Fitting a helical minibinder to a Flavobacteriales protein

This site asks a binder to do two kinds of chemistry side by side. A helical stretch of the target presents phenylalanine, methionine and tyrosine side chains that invite nonpolar packing, while the neighbouring loops offer hydroxyls, amides and backbone groups that need polar partners once water is displaced. The target is a heavy metal-binding domain-containing protein from Flavobacteriales, or possibly one domain of it, and the binder has 89 residues. Every structure and every effect on binding described here comes from computation, not experiment.

Target sequence: MILTTTQNIEGHNIVDYLGIVSGIAYNNSYNHKGKKLSFKEMFNVSKYYQVYAEGLEIIKEEAFQKLKENAQQLKANAVVGIKVDIEPLSNSSHMVVSITGTAVKVAI

Starting binder: SSNLPLGMWLRDMVHALREDLDELPDEDFDEFRRDARSNFRRLRFEMGVSKKDMSKIIRMLEKRRDEIAGNKIKAEQYQEIINIVKEIQ

The predicted pose of the binder on its target:
Amino acid sequence: MILTTTQNIEGHNIVDYLGIVSGIAYNNSYNHKGKKLSFKEMFNVSKYYQVYAEGLEIIKEEAFQKLKENAQQLKANAVVGIKVDIEPLSNSSHMVVSITGTAVKVAI
Amino acid sequence: SSNLPLGMWLRDMVHALREDLDELPDEDFDEFRRDARSNFRRLRFEMGVSKKDMSKIIRMLEKRRDEIAGNKIKAEQYQEIINIVKEIQ
């Protein structure tokens, strides 16, 4: 399945528009998908950013997998116009990744 | 982002403090308290965290102290940390 942020795939005509698809993933723990920091380690800003970035990548991959699965249910072979939104959830250390796109069938 | 997301970091820091303190052997508390004082002084005076945000830290620690009031030793340890943050604030 081809995934792209562009509205079209050069060299492949869209032959069917199958609907809007999304994938949403979140982490409801401060440990960023099992990466815990001690109180002392929290004051290592470089380490905090590293763990934060690693957690974001895990959540993004999960959201992309969900988007792909939803597109496959619609019999799509591509998703175009993908947008990725990343937001902190409220006043917590939770992060939400929301990915949207248009499920299409493209000519081979 | 390149900047520390202060609101999120403060909540993560307090949560990490709680997890460490809740499991800390009592004989290690004197060292933990000294480290916490140093870290909270750094937070206030080097990192420039506002009085309002220090008050948020206090409220989060008070909430945990009250949740574990049945464990008198840990509740007293939390009170000592709360007093440190109030002194620095």

In the starting model, the binder's first helix lays Trp9, Met13 and Leu17 against the patch formed by target Phe39, Met42 and Phe43. From the second helix, binder Phe32, Ala36 and Phe40 also surround target Phe39. Each step alters the working design, the best one so far, and is compared with it.

The first step is N39L, which is predicted to bind better. Binder Asn39, in the second helix, packs only against target Phe43, whereas leucine reaches target Phe39, Lys40 and Phe43. A nonpolar side chain probably suits two aromatic rings and the aliphatic stem of a lysine better than an amide does. Binder Asp35 also gains a salt bridge to target Lys40, although the first helix gives up some packing on target Tyr30 and Met42. Leu39 enters the working design.

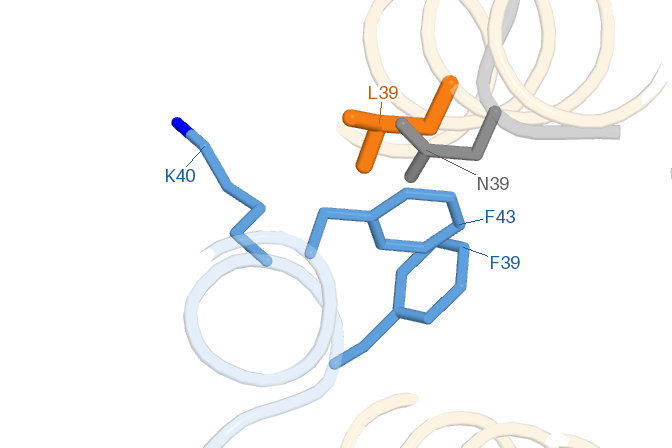
N39L beside target Phe39, Lys40 and Phe43, with the old side chain gray, the new one orange and target residues blue. Dashes in these pictures mark polar contacts in a single prediction; the text follows the consensus of the predictions, so the two can differ.

With L4F and L39F together, predicted binding is worse. In the binder's N-terminal loop, residue 4 trades target Tyr48 and Tyr52 for Val45 and Tyr49. The phenylalanine at binder position 39 touches the same three residues as leucine did, so the larger ring finds no new partner. Either substitution could be responsible, and both leucines stay.

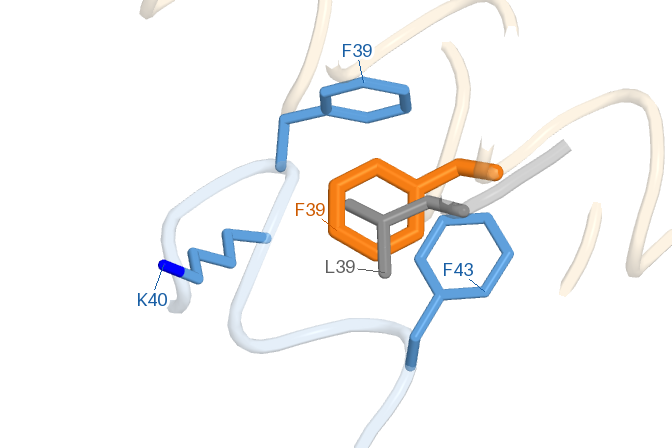
L39F with target Phe39, Lys40 and Phe43.

Next come M8R, H15N and E19D, all in the first helix, and the variant is predicted to bind better. Binder Met8 only packs on target Tyr52 and Ser93. Arginine keeps that packing and adds hydrogen bonds to the backbone of target Leu89, Ser92, Ser93 and His94, a natural role for a long side chain ending in several donors.

Binder His15 has no stable partner, but Asn15 packs on target Tyr30, makes a backbone hydrogen bond with it and also bonds to target Ser93. Shortening binder Glu19 to aspartate exchanges a salt bridge with target Lys36 for a hydrogen bond to Tyr30. Binder Asp12 and Ala16 pick up target Ser29 and Tyr30, respectively. The gain plausibly comes from this wider polar network, though it cannot be assigned to one substitution. All three are carried forward.

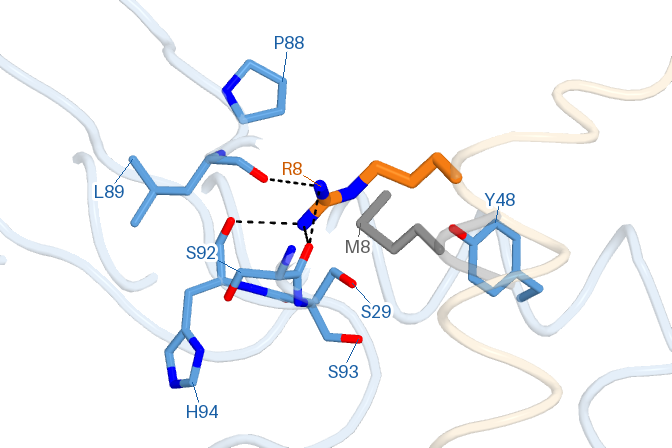
M8R among target Ser29, Tyr48, Pro88, Leu89, Ser92, Ser93 and His94.

The pair L17M and R42K improves predicted binding. Binder residue 17, in the first helix, packs on target Phe39 both before and after. In the second helix, binder Arg42 hydrogen-bonds to the backbone of target Phe43, while lysine only grazes that residue. Flexible methionine may settle against the ring more comfortably, but the contacts do not explain the gain. The working design takes both.

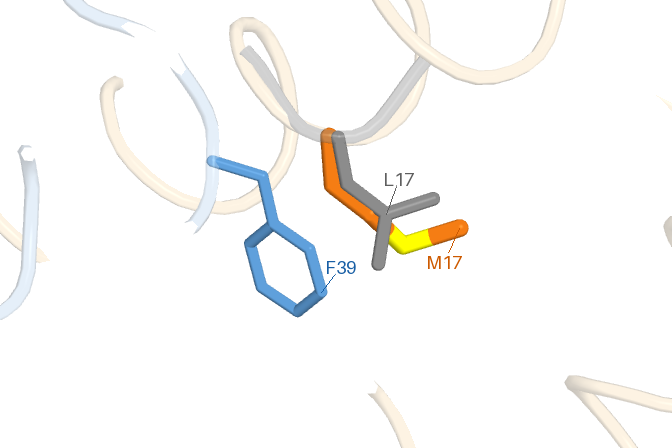
L17M against target Phe39.

Combining L24A, P25K and M47F leaves predicted binding about the same. Binder residues 24 and 25 lie in the loop between the first two helices and make no lasting contact with the target in either form. Binder residue 47, in the second helix, packs on target Phe43 as either methionine or phenylalanine, while binder Ala36 loses target Phe39. Nothing is kept.

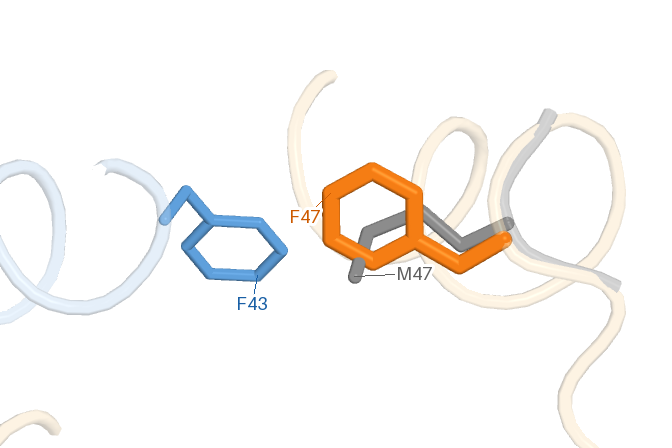
M47F next to target Phe43.

L6G, V14I and M47F give a variant that is predicted to bind about as well as the working design. In the first helix, binder residue 6 goes from no stable contact to brushing target Tyr49, and residue 14 stays out of the interface. Binder Phe47 reaches target Val45 as well as Phe43, and binder Lys42 packs on target Phe43, but binder Ala36 again loses target Phe39. These exchanges at the edge seem to add up to little, and the working design stands.

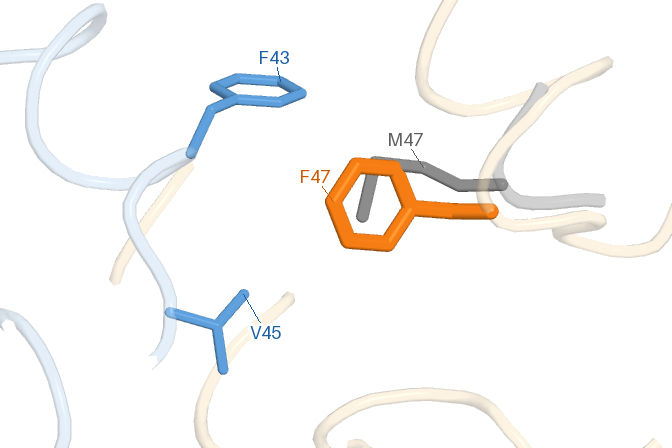
M47F with target Phe43 and Val45.

For V14I, M47F and I68V, the prediction is essentially unchanged. Neither binder residue 14 nor residue 68, in the third helix, engages the target before or after, and Phe47 keeps the methionine's contact with target Phe43. Binder Lys42 gains packing there, while binder Trp9 loses packing on target Met42 and Phe43, and binder Phe32 on target Phe39. The contacts do not show why those losses are tolerated. The set is left behind.

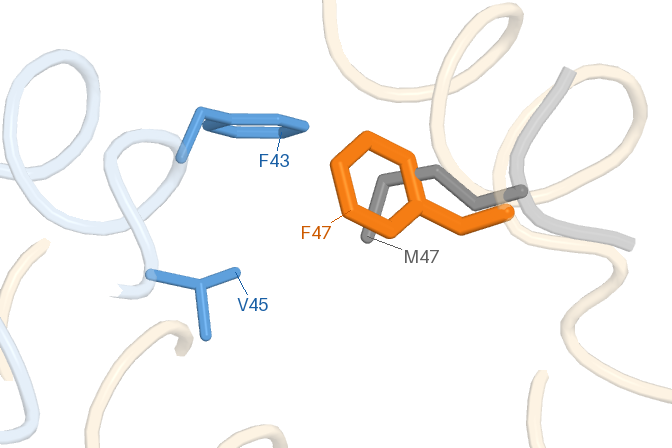
M47F near target Phe43 and Val45.

D35E alone makes no appreciable difference to predicted binding. Both acids, projecting from the binder's second helix, pack on target Lys40 and form a salt bridge with it. The flexible lysine can presumably accommodate either length. Asp35 remains.

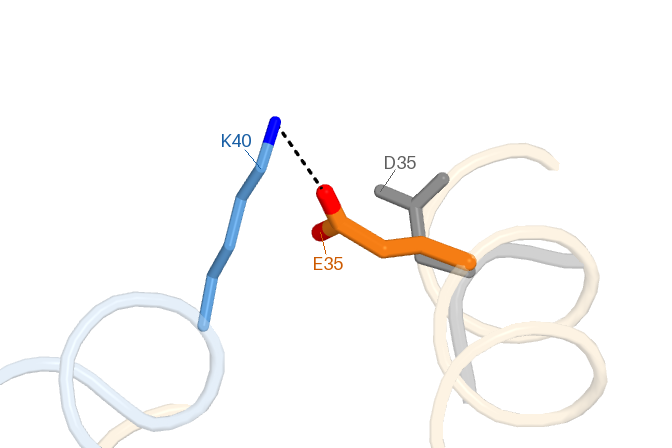
D35E facing target Lys40.

After R8Y and M17L, the binder is predicted to bind far worse. In the current working design, binder Arg8 packs on target Pro88 and hydrogen-bonds to the backbone of target Leu89 and Ser92. Tyrosine keeps the packing but neither bond, as might be expected of a rigid ring with a single hydroxyl. Binder Arg11 shifts its hydrogen bond from target Asn91 to the Ser92 backbone, and binder Glu23 loses a salt bridge to target Lys36. Leu17 still packs on target Phe39. Losing the arginine is a likely cause, but the return to leucine may contribute, and neither is adopted.

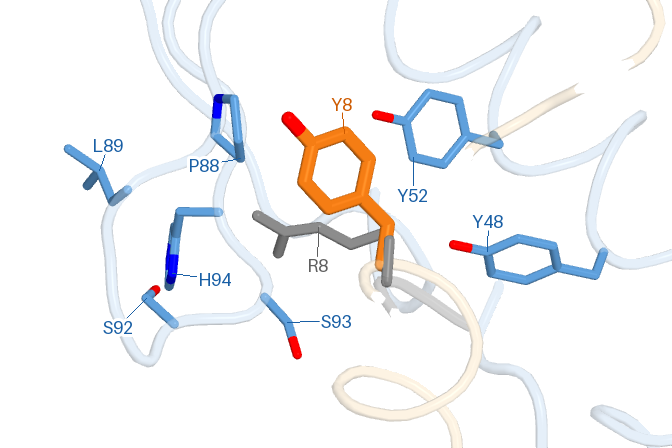
R8Y among target Tyr48, Tyr52, Pro88, Leu89, Ser92, Ser93 and His94.

R8M and L39N restore two starting residues, and predicted binding becomes much worse. Binder Met8 packs on target Tyr52 and cannot donate the arginine's hydrogen bonds. Binder Asn39 still touches target Phe39 and Phe43 but lets go of target Lys40, and binder Asp35 loses its packing and salt bridge there too. This mirrors the first step and suggests that leucine helps organize the contacts around that lysine. Arg8 and Leu39 are retained.

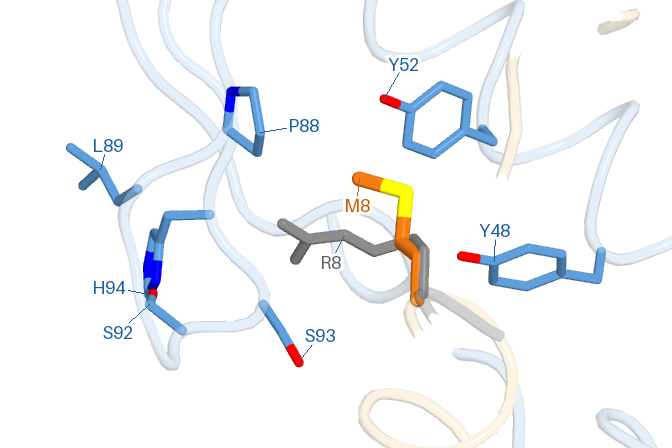
R8M with target Tyr48, Tyr52, Pro88, Leu89, Ser92, Ser93 and His94.

The combination R8I, D20W and L39I is predicted to bind far worse. The complex cannot be modelled reliably, so only the old contacts offer clues. Isoleucine lacks the donors of binder Arg8. Tryptophan replaces the small binder Asp20, which packs on target Ser38 and hydrogen-bonds to the backbone of target Phe39. Isoleucine at binder position 39 remains nonpolar but branches closer to the main chain. Any of these could matter, and all are discarded.

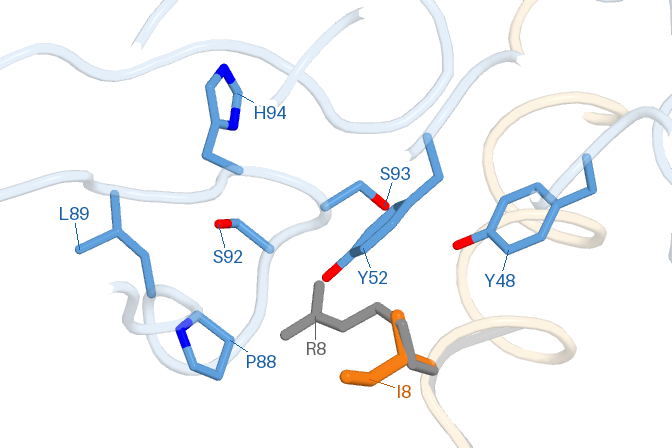
R8I in the region of target Tyr48, Tyr52, Pro88, Leu89, Ser92, Ser93 and His94.

Tried by itself, M47F is predicted to bind neither better nor worse. The ring packs on target Phe43 as the methionine does, and binder Arg8 gains a hydrogen bond to target Ser29. In keeping with the earlier combinations, this position seems to accept either nonpolar side chain. Met47 stays.

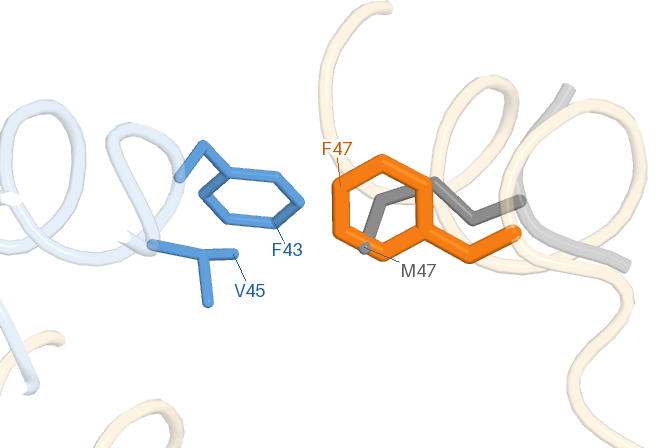
M47F alongside target Phe43 and Val45.

W9F with M13K brings a large drop in predicted binding. Binder Trp9 packs on target Met42, Phe43 and Tyr48 and hydrogen-bonds to the Met42 backbone. Phenylalanine, lacking the indole NH, loses that bond and trades target Phe43 for Val45. Binder Lys13 keeps target Met42 and Phe43 but loses Phe39, and it brings a charge into a nonpolar patch. Binder Phe32 and Ala36 also come away from target Phe39, and Asp35 loses packing on target Lys40. The hydrophobic centre appears to loosen, and the pair is rejected.

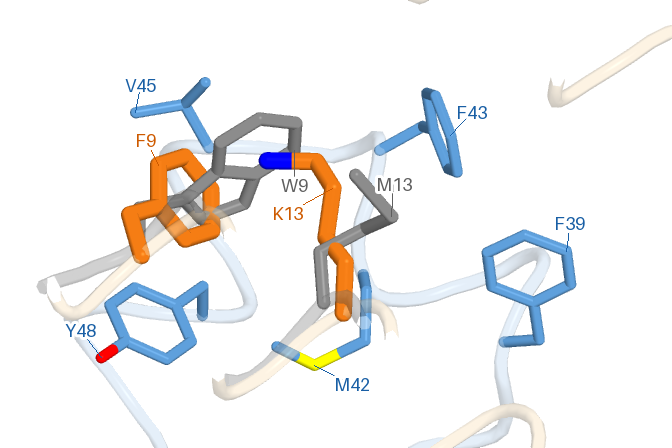
W9F and M13K against target Phe39, Met42, Phe43, Val45 and Tyr48.

With D12Y, D19N and L43K, the prediction is far worse, and no dependable arrangement of the complex emerges. Binder Asp12 normally hydrogen-bonds to target Ser29, Tyr48 and Ser93 while packing on Tyr30 and Tyr48, a setting that a bulky tyrosine may not fit. Asn19 removes the charge from the binder's partner for target Tyr30, and Lys43 replaces a binder leucine that packs on target Phe43. Their effects cannot be separated, and none is kept.

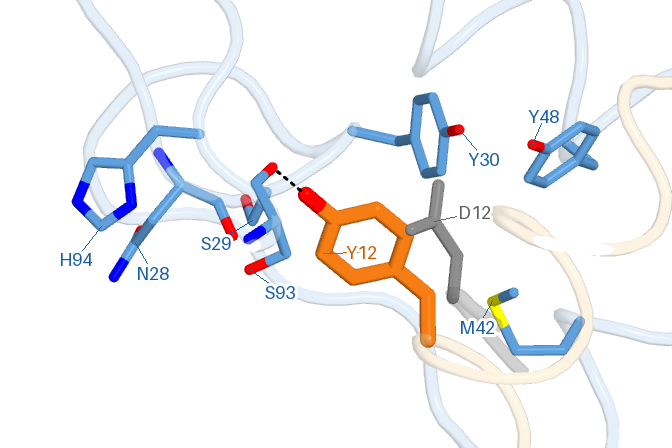
D12Y among target Asn28, Ser29, Tyr30, Met42, Tyr48, Ser93 and His94.

D20I and L39F together are predicted to bind much worse. No trustworthy model of the new contacts is available. An isoleucine side chain cannot replace the hydrogen bond from binder Asp20 to the backbone of target Phe39, and phenylalanine adds bulk where binder Leu39 already meets three target residues. Both are plausible liabilities, and the working design is unchanged.

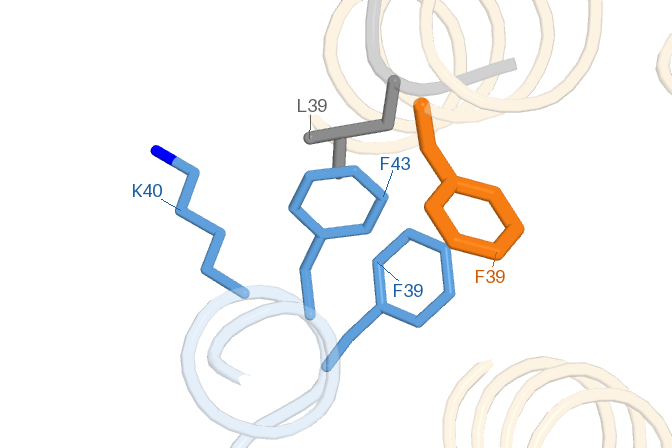
L39F near target Phe39, Lys40 and Phe43.

Predicted binding falls steeply with D12E and A16I. Binder Glu12 hydrogen-bonds to target Tyr30 and Tyr48 but loses the aspartate's bonds to Ser29 and Ser93. Binder Ile16 gives up the alanine's packing and backbone bond with target Tyr30, keeps Met42, and reaches Leu37, Ser38 and Phe39. Binder Arg8, Arg11 and Asn15 each lose a hydrogen bond, while the binder's N-terminal loop gains contacts. The added bulk may shift the helix away from its polar partners, for which new packing seems a poor substitute. Neither substitution is carried forward.

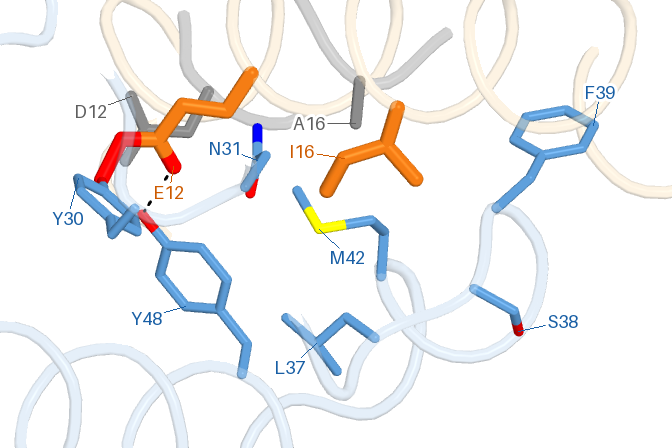
D12E and A16I with target Tyr30, Asn31, Leu37, Ser38, Phe39, Met42 and Tyr48.

The variant carrying D12M and A36L is predicted to bind far worse. Its placement on the target is too uncertain to read contacts from. Methionine cannot reproduce the hydrogen bonding of binder Asp12, and leucine may crowd the spot where binder Ala36 packs on target Phe39. Both are dropped.

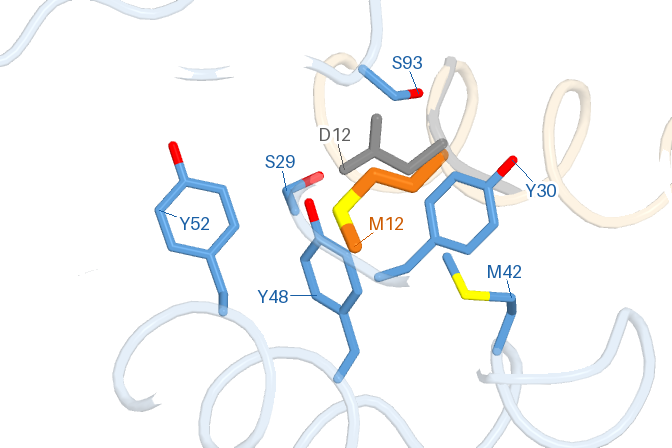
D12M, with the variant laid onto the earlier design's pose, beside target Ser29, Tyr30, Met42, Tyr48, Tyr52 and Ser93.

R11Q and A36G leave predicted binding much as it was. Like the arginine, binder Gln11 packs on target Asn91 and Ser92, but it hydrogen-bonds to the Ser92 backbone instead of Asn91. Binder Gly36 only skims target Phe39. One polar contact apparently serves for another, and the alanine's packing seems dispensable in this pairing. The working design is retained.

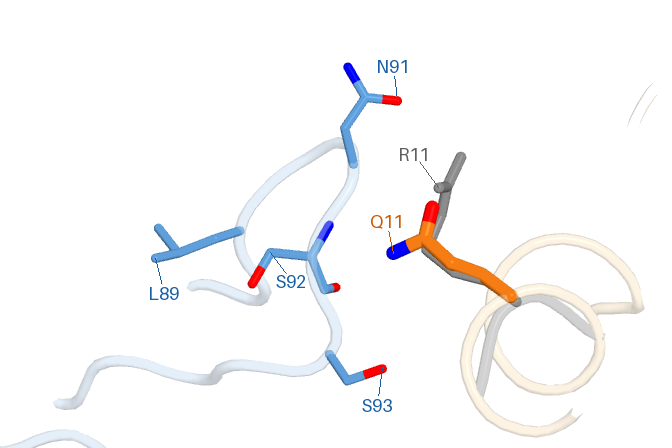
R11Q beside target Leu89, Asn91, Ser92 and Ser93.

The best design overall carries M8R, H15N, L17M, E19D, N39L and R42K. It is predicted to bind far better than the starting binder, and its interface is modelled with confidence.

Final binder: SSNLPLGRWLRDMVNAMRDDLDELPDEDFDEFRRDARSLFRKLRFEMGVSKKDMSKIIRMLEKRRDEIAGNKIKAEQYQEIINIVKEIQ

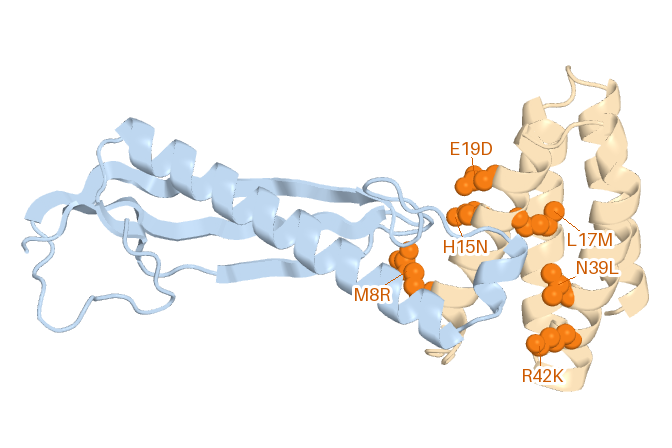
The whole final complex, with the target pale blue, the binder pale orange and the side chains that differ from the start as orange spheres.

For this target, the predictions favor a nonpolar centre with closely fitted polar contacts beside it. Binder Trp9, Met13, Met17, Phe32, Leu39, Phe40 and Leu43 cover target Phe39, Met42 and Phe43, with the tryptophan also supplying a hydrogen bond to the target backbone. Leucine over asparagine at binder position 39 is the one gain isolated by a single substitution. On the polar side, the predictions favor binder Arg8 for the backbone around target Leu89 and Ser92, and a short acid at position 12 for target Ser29, Tyr48 and Ser93. Binder Asn15, a small Ala16 and Asp19 attend to target Tyr30, and Asp20 to the Phe39 backbone. Either acid serves at binder position 35, as does methionine or phenylalanine at 47, and glutamine appears acceptable at 11.

The changes to avoid, as far as predictions on combined substitutions can tell, are removing the arginine at binder position 8, enlarging residues 12, 16 or 36, making residue 20 nonpolar, replacing Trp9 or Leu39, and placing lysine in the hydrophobic centre at 13 or 43.